Editing an antibody Fv against an archaeal molybdopterin synthase sulfur carrier subunit

The target was the molybdopterin synthase sulfur carrier subunit of a Euryarchaeota archaeon: MAHVKVLLFGPLAEAYGNSESIQEIEEGFNANQLLTKMGLSEWKKKGLRCAINQNFSNFDELLKEGDEVVFLTPVSGG

The starting Fv, numbered sequentially along each chain, was: VH: EVQLVQSGAEVKKPGASVKVSCKASGYTSTIYYAYWVRQAPGQGLEWIGEIKSEDGSTNFNEKFKSRATLTVDTSTSTAYLELSSLRSEDTAVYYCARGLWFAYWGQGTLVTVSS VL: DIQMTQSPSSLSASVGDRVTITCKASQNVYKLLAWFQQKPGKAPKGLIYSANKLQSGVPSRFSGSGSGTDFTLTISSLQPEDFATYYCQQMYSIPYTFGQGTKVEIK

Here is the predicted structure of the unmutated complex.
Amino acid sequence: MAHVKVLLFGPLAEAYGNSESIQEIEEGFNANQLLTKMGLSEWKKKGLRCAINQNFSNFDELLKEGDEVVFLTPVSGG
Amino acid sequence: EVQLVQSGAEVKKPGASVKVSCKASGYTSTIYYAYWVRQAPGQGLEWIGEIKSEDGSTNFNEKFKSRATLTVDTSTSTAYLELSSLRSEDTAVYYCARGLWFAYWGQGTLVTVSS
Amino acid sequence: DIQMTQSPSSLSASVGDRVTITCKASQNVYKLLAWFQQKPGKAPKGLIYSANKLQSGVPSRFSGSGSGTDFTLTISSLQPEDFATYYCQQMYSIPYTFGQGTKVEIK
Repeated sequence: MAHVKVLLFGPLAEAYGNSESIQEIEEGFNANQLLTKMGLSEWKKKGLRCAINQNFSNFDELLKEGDEVVFLTPVSGG
Repeated sequence: EVQLVQSGAEVKKPGASVKVSCKASGYTSTIYYAYWVRQAPGQGLEWIGEIKSEDGSTNFNEKFKSRATLTVDTSTSTAYLELSSLRSEDTAVYYCARGLWFAYWGQGTLVTVSS
Repeated sequence: DIQMTQSPSSLSASVGDRVTITCKASQNVYKLLAWFQQKPGKAPKGLIYSANKLQSGVPSRFSGSGSGTDFTLTISSLQPEDFATYYCQQMYSIPYTFGQGTKVEIK
């Protein structure tokens, strides 16, 4: 098992119930599988961005122990 | 170690265009956003826009949308900003940046617009 | 556009002083806020991300706090290399706007 930190913001964090969490995952999990575990897969339709250790990545990127994972949907405004 | 290296300083006349390049080394991800920011002399920082490496999609500060063009060459990990119809108010240092939190910055490219 | 207002615009301080800089957003930006340091002739350097998280390699005397609209950067014991201009930036809404900057000078 590996542990990753997940950061969520705005409506995504509200949907999950927490803006920051530690997720225990099986070795070889990718970001898609993490979203599914967290119940957030539907947010991909809304232009969700994924970053691992401050670098943007696709959702098929494999996760490892100690990764910091960010999911967010920037708002166009102003 | 990630490094962003920008093209050299440019001197332009009003009405011309300028194209600034930003080459990344040590950056292993094929998915990224390349950001562009400028800073006029003695002034603060102003975000110009972004381009997604994967599909070339862009978002702009509305102020620049009609005059700015962003492109990427993924084979060389190089991003480009082109700004047209230059005016003296466009005199600034132009920076590229990458990473979710603007973690990596280029050294800046001074563009001077004068008659 | 979300406006970011920093206070103060400039300050004078001595080595060893505790320095506090504030940043106020015109709208809720949650914790999508970063702090940068810039020295003359140099590109900005990231200090704090996600409002309160320290960037790699940044001394622990730097800290950030806040969420929503009110944010603070603190330097617990000012060092000679800390005399610079500091910027906050929100990353919640495009365009990703910066504060106007806070110049920290030698007293």

All structures and binding effects described here were computed, and none was observed in an experiment.

The first step was VL P95I, at a CDR-L3 proline that had no persistent contact with the target. The edit was predicted to be tolerated, with no real gain, and the parent sequence stayed. The isoleucine only grazed target G77. Next to it, VL I94 came to rest against target P74 and V75, and VL Y96 gained a hydrogen bond to target R49, but these additions brought no net benefit.

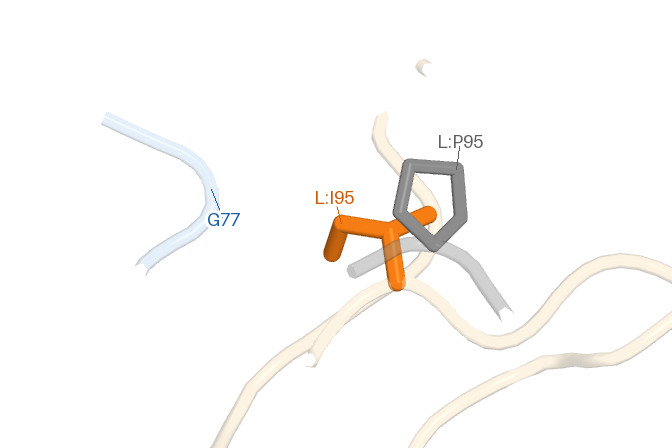
VL P95I is shown near target G77, with the old side chain in gray, the new one in orange and target residues in blue. Each close-up shows one of several predicted models, with close polar atoms joined by dashes; the text counts only contacts that most of the models share.

The next step paired VH L100T with VL Y30L. The CDR-H3 leucine lay against target A51, Q54, F56, V70 and L72 and shared a backbone hydrogen bond with Q54, while the CDR-L1 tyrosine covered target G10. By the model, the variant was far less likely to bind, and it was dropped. It could not be placed reliably on the target. A small, polar threonine would plausibly fill that mostly nonpolar patch poorly, though the loss of the tyrosine ring may also have mattered.

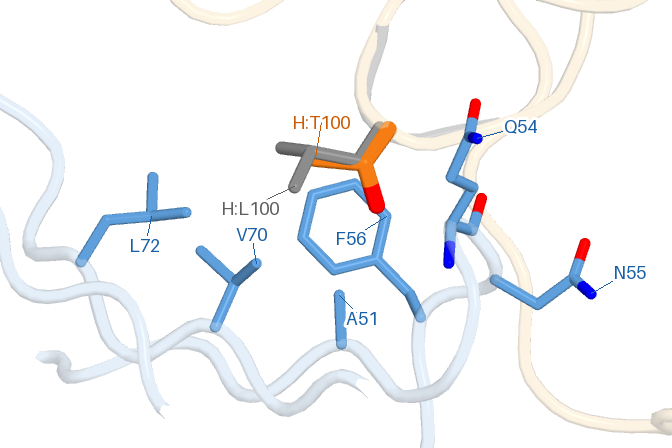
VH L100T is shown with target A51, Q54, N55, F56, V70 and L72.

VH E50T and VL Q55H were then tried together. The CDR-H2 glutamate formed a salt bridge with target R49, and the CDR-L2 glutamine was hydrogen-bonded to target Q54. Predicted affinity was much lower, so neither edit was kept. No dependable binding geometry emerged. Threonine cannot supply a countercharge for arginine, and histidine may not reproduce the glutamine's hydrogen bond, but the two effects could not be separated.

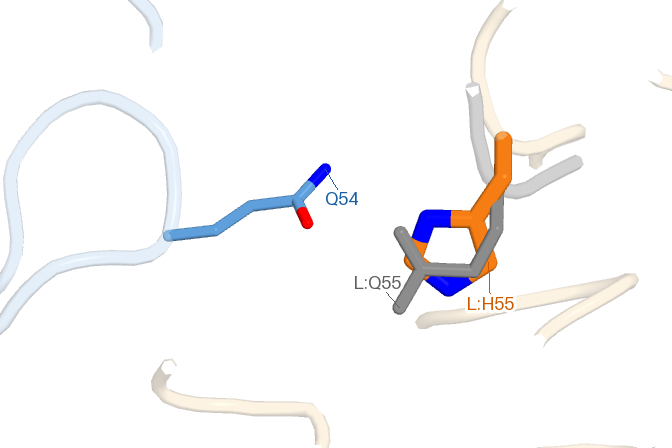
VL Q55H is shown beside target Q54.

VH L100K changed only the leucine that sat on the patch around target A51, F56, V70 and L72. It was predicted to be severely damaging and was discarded. Again the position of the Fv was uncertain. The likely difficulty was the cost of stripping water from a charged amine to bring it onto a hydrophobic surface.

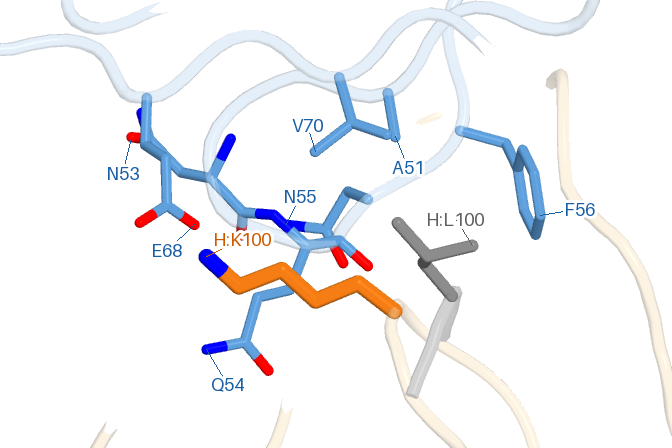
VH L100K is laid onto the parent's pose, with target A51, Q54, F56 and V70 among the residues drawn.

VL L32N replaced a CDR-L1 leucine that leaned on target F9. It came out behind in the prediction, and the leucine stayed. The asparagine still met F9, and VL Y30 picked up a contact with target E14. A polar amide was probably a poorer partner for the phenyl ring, even though the two still touched.

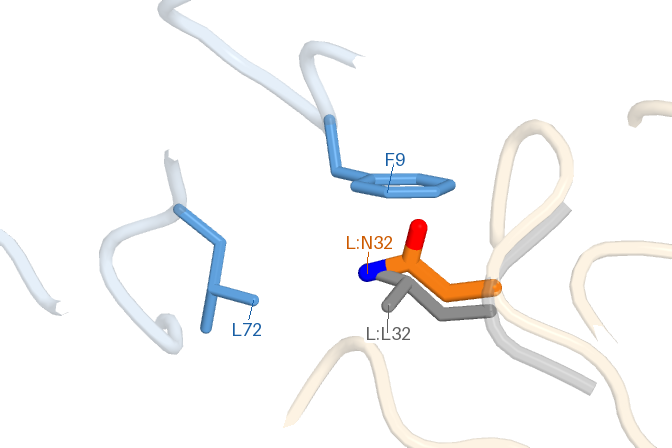
VL L32N is shown with target F9 and L72.

VL L32I exchanged the same leucine, next to target F9, for its isomer. This variant fell far behind the parent sequence in the prediction and was also set aside. Isoleucine kept the F9 contact, but VL K31 lost its own, and VL Y49 no longer lay against target Q54. Hydrophobicity alone was evidently not enough here. Leucine and asparagine both branch at the gamma carbon, whereas isoleucine branches closer to the backbone, which may have disturbed the fit of its neighbors.

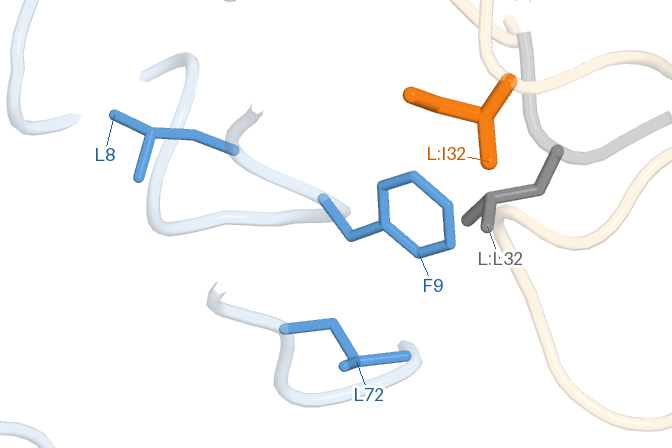
VL L32I is shown with target L8, F9 and L72.

The following step combined VH Y33D and VL Y49L. The CDR-H1 tyrosine lay against target R49 and F56 and hydrogen-bonded to R49. The VL framework tyrosine rested on target Q54 and E68 and hydrogen-bonded to E68. The model made this variant much less likely to bind, and the parent sequence was retained. There was no trustworthy complex to inspect. Any attraction between aspartate and R49 presumably failed to make up for removing both rings and their hydroxyls, although neither edit could be blamed alone.

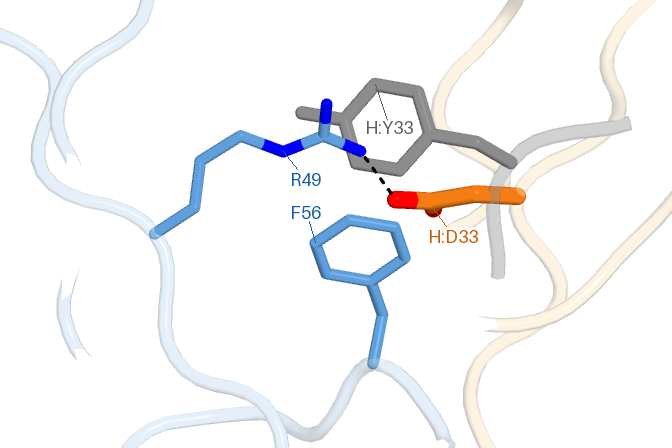
VH Y33D is shown with target R49 and F56.

Next came VH S57E with VH G99S. The CDR-H2 serine had no lasting target contact, and the CDR-H3 glycine just brushed target Q54 and F56. The pair was predicted to be advantageous and became the new parent sequence. The glutamate still made no stable contact, while the new serine lightly touched target N55 as well as Q54 and F56. Elsewhere, VL S93 settled against target V75, and VH L100 stopped packing against Q54 but kept their backbone hydrogen bond. These small shifts did not clearly explain the gain or assign it to either edit.

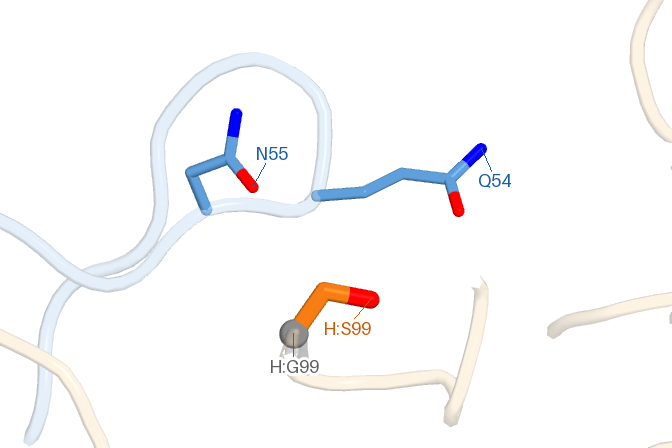
VH G99S is shown with target Q54 and N55.

On that background, VH Y33I was combined with VH L100V. The tyrosine had engaged target R49 and F56, and the leucine had spanned target A51, F56, V70 and L72. Predicted affinity was lower, and the edits were not carried forward. Isoleucine still touched R49 and F56 but offered no hydrogen bond. Valine contacted A51, Q54 and F56 and kept the backbone bond, yet fell short of V70 and L72. Either loss could have outweighed a new hydrogen bond from VH S99 to the backbone of target Q54.

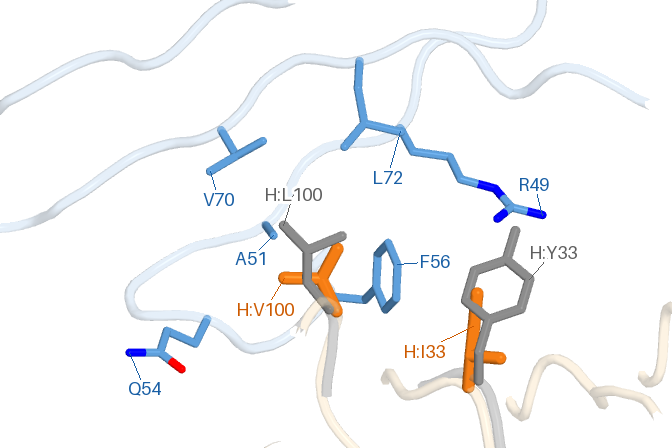
VH L100V and VH Y33I are shown with target R49, A51, Q54, F56, V70 and L72.

VH S99G then removed the serine that skimmed target Q54, N55 and F56, leaving VH E57 in place. The reversion was less likely to bind, by the model, so serine remained. The light touch on N55 disappeared, and VH L100 regained its packing against Q54. This isolated a contribution from VH S99, perhaps because a side chain there reached toward N55 or restrained the loop more than glycine did. It did not establish whether VH E57 helped too.

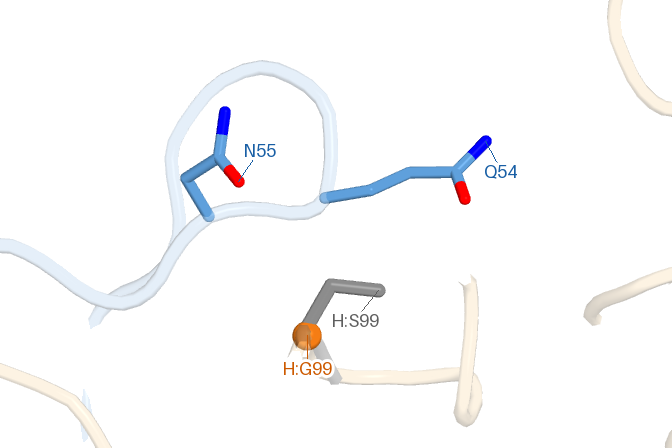
VH S99G is shown with target Q54 and N55.

VL Q55R altered the glutamine that hydrogen-bonded to target Q54. The variant came out behind in the prediction and was not adopted. Arginine made only glancing contact with Q54, and the hydrogen bond was gone. The longer, charged side chain was probably ill matched to a spacing that suited a neutral amide.

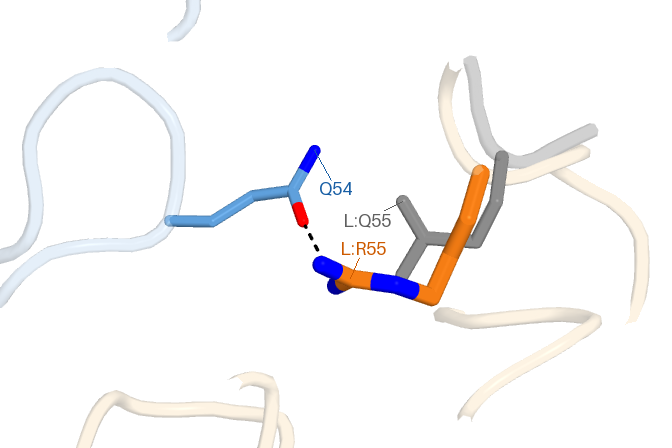
VL Q55R is shown beside target Q54.

VH I31Y changed a CDR-H1 isoleucine that rested on target S57 and N58. Predicted affinity was higher, and this variant took over as the parent sequence. Tyrosine kept both contacts and extended to target F56. Its larger, flat side chain likely covered more of this loop, beside the surface already held by VH Y33 and VH L100.

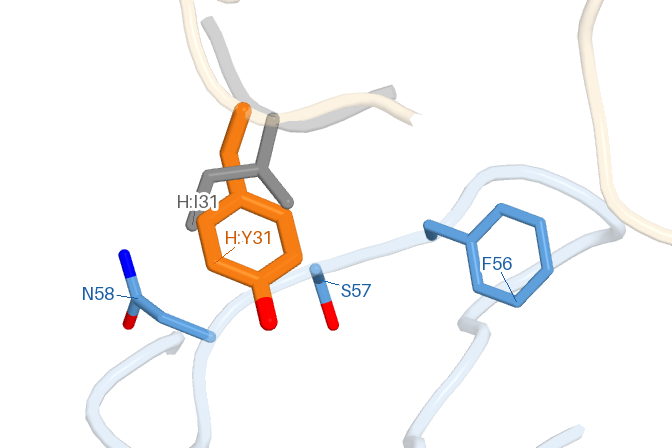
VH I31Y is shown with target F56, S57 and N58.

VH S99M lengthened the serine that lay at the edge of target Q54, N55 and F56. It came out about level in the prediction, and serine was kept. Methionine pressed more fully against Q54 and N55, without net benefit. Together with the glycine result, this suggested that having a side chain here mattered more than its size or a hydroxyl group.

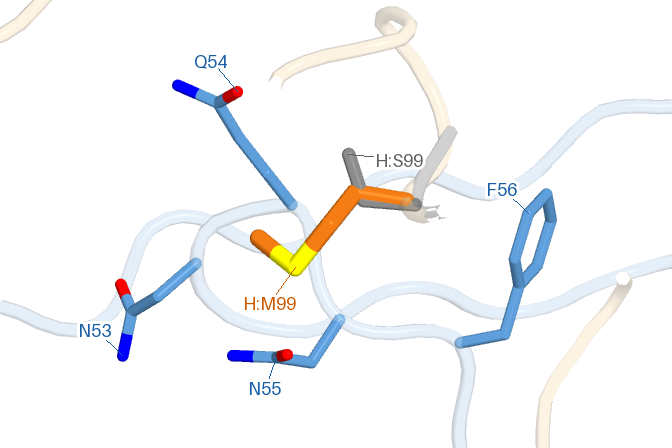
VH S99M is shown with target N53, Q54, N55 and F56.

VH Y31F took the hydroxyl off the ring covering target F56, S57 and N58. Predicted affinity was essentially unchanged, and the parent sequence kept its tyrosine. Phenylalanine made the same contacts, pointing to the ring as the source of the earlier gain.

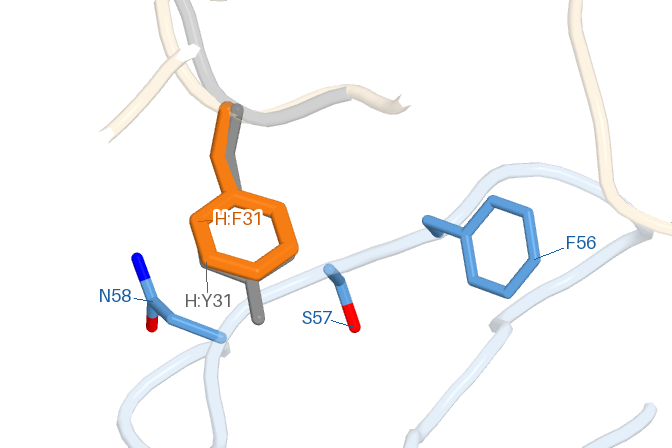
VH Y31F is shown with target F56, S57 and N58.

VH L100D put an acid in place of the leucine on target A51, F56, V70 and L72. The edit was predicted to be strongly damaging and was rejected. Aspartate touched A51, Q54 and F56 and preserved the backbone hydrogen bond, and VH Y35 gained a contact with F56, but V70 and L72 were out of its reach. As with lysine, a charge on this nonpolar patch was probably costly, and the backbone bond could not rescue it.

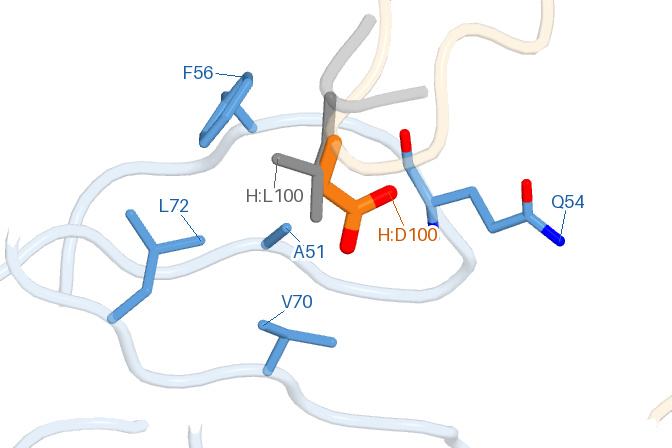
VH L100D is shown with target A51, Q54, F56, V70 and L72.

The best design carried VH I31Y, VH S57E and VH G99S, with VL unchanged. It was far more likely to bind than the starting Fv, by the model, and its interface was predicted with confidence. Its sequence was: VH: EVQLVQSGAEVKKPGASVKVSCKASGYTSTYYYAYWVRQAPGQGLEWIGEIKSEDGETNFNEKFKSRATLTVDTSTSTAYLELSSLRSEDTAVYYCARSLWFAYWGQGTLVTVSS VL: DIQMTQSPSSLSASVGDRVTITCKASQNVYKLLAWFQQKPGKAPKGLIYSANKLQSGVPSRFSGSGSGTDFTLTISSLQPEDFATYYCQQMYSIPYTFGQGTKVEIK

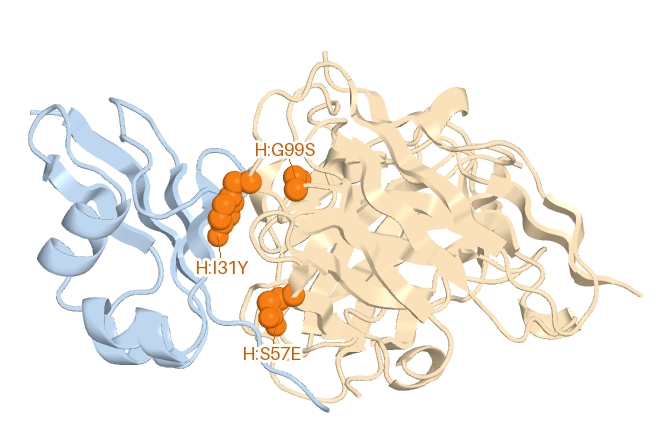
The whole final complex is shown with the target in pale blue, the Fv in pale orange and the side chains that differ from the start as orange spheres.

For this target, the predictions favored a nonpolar side chain at VH 100 long enough to span target A51, F56, V70 and L72, and nothing tried there matched leucine. They also favored an aromatic ring at VH 31 over target F56 to N58, serine or methionine over glycine at VH 99, leucine at VL 32 against target F9, and glutamine at VL 55 to hydrogen-bond with target Q54. VH Y33 and VH E50 at target R49, VL Y49 at target E68 and VL Y30 at target G10 looked worth keeping, although each was changed only alongside another edit. VH W101 at target F9 and Q54, the salt bridge from VL K53 to target E20, and the backbone bonds from VL I94 to target V75 and G77 also carried the modelled interface but went untested. The predictions argued against either charge at VH 100, isoleucine or asparagine at VL 32, and arginine at VL 55.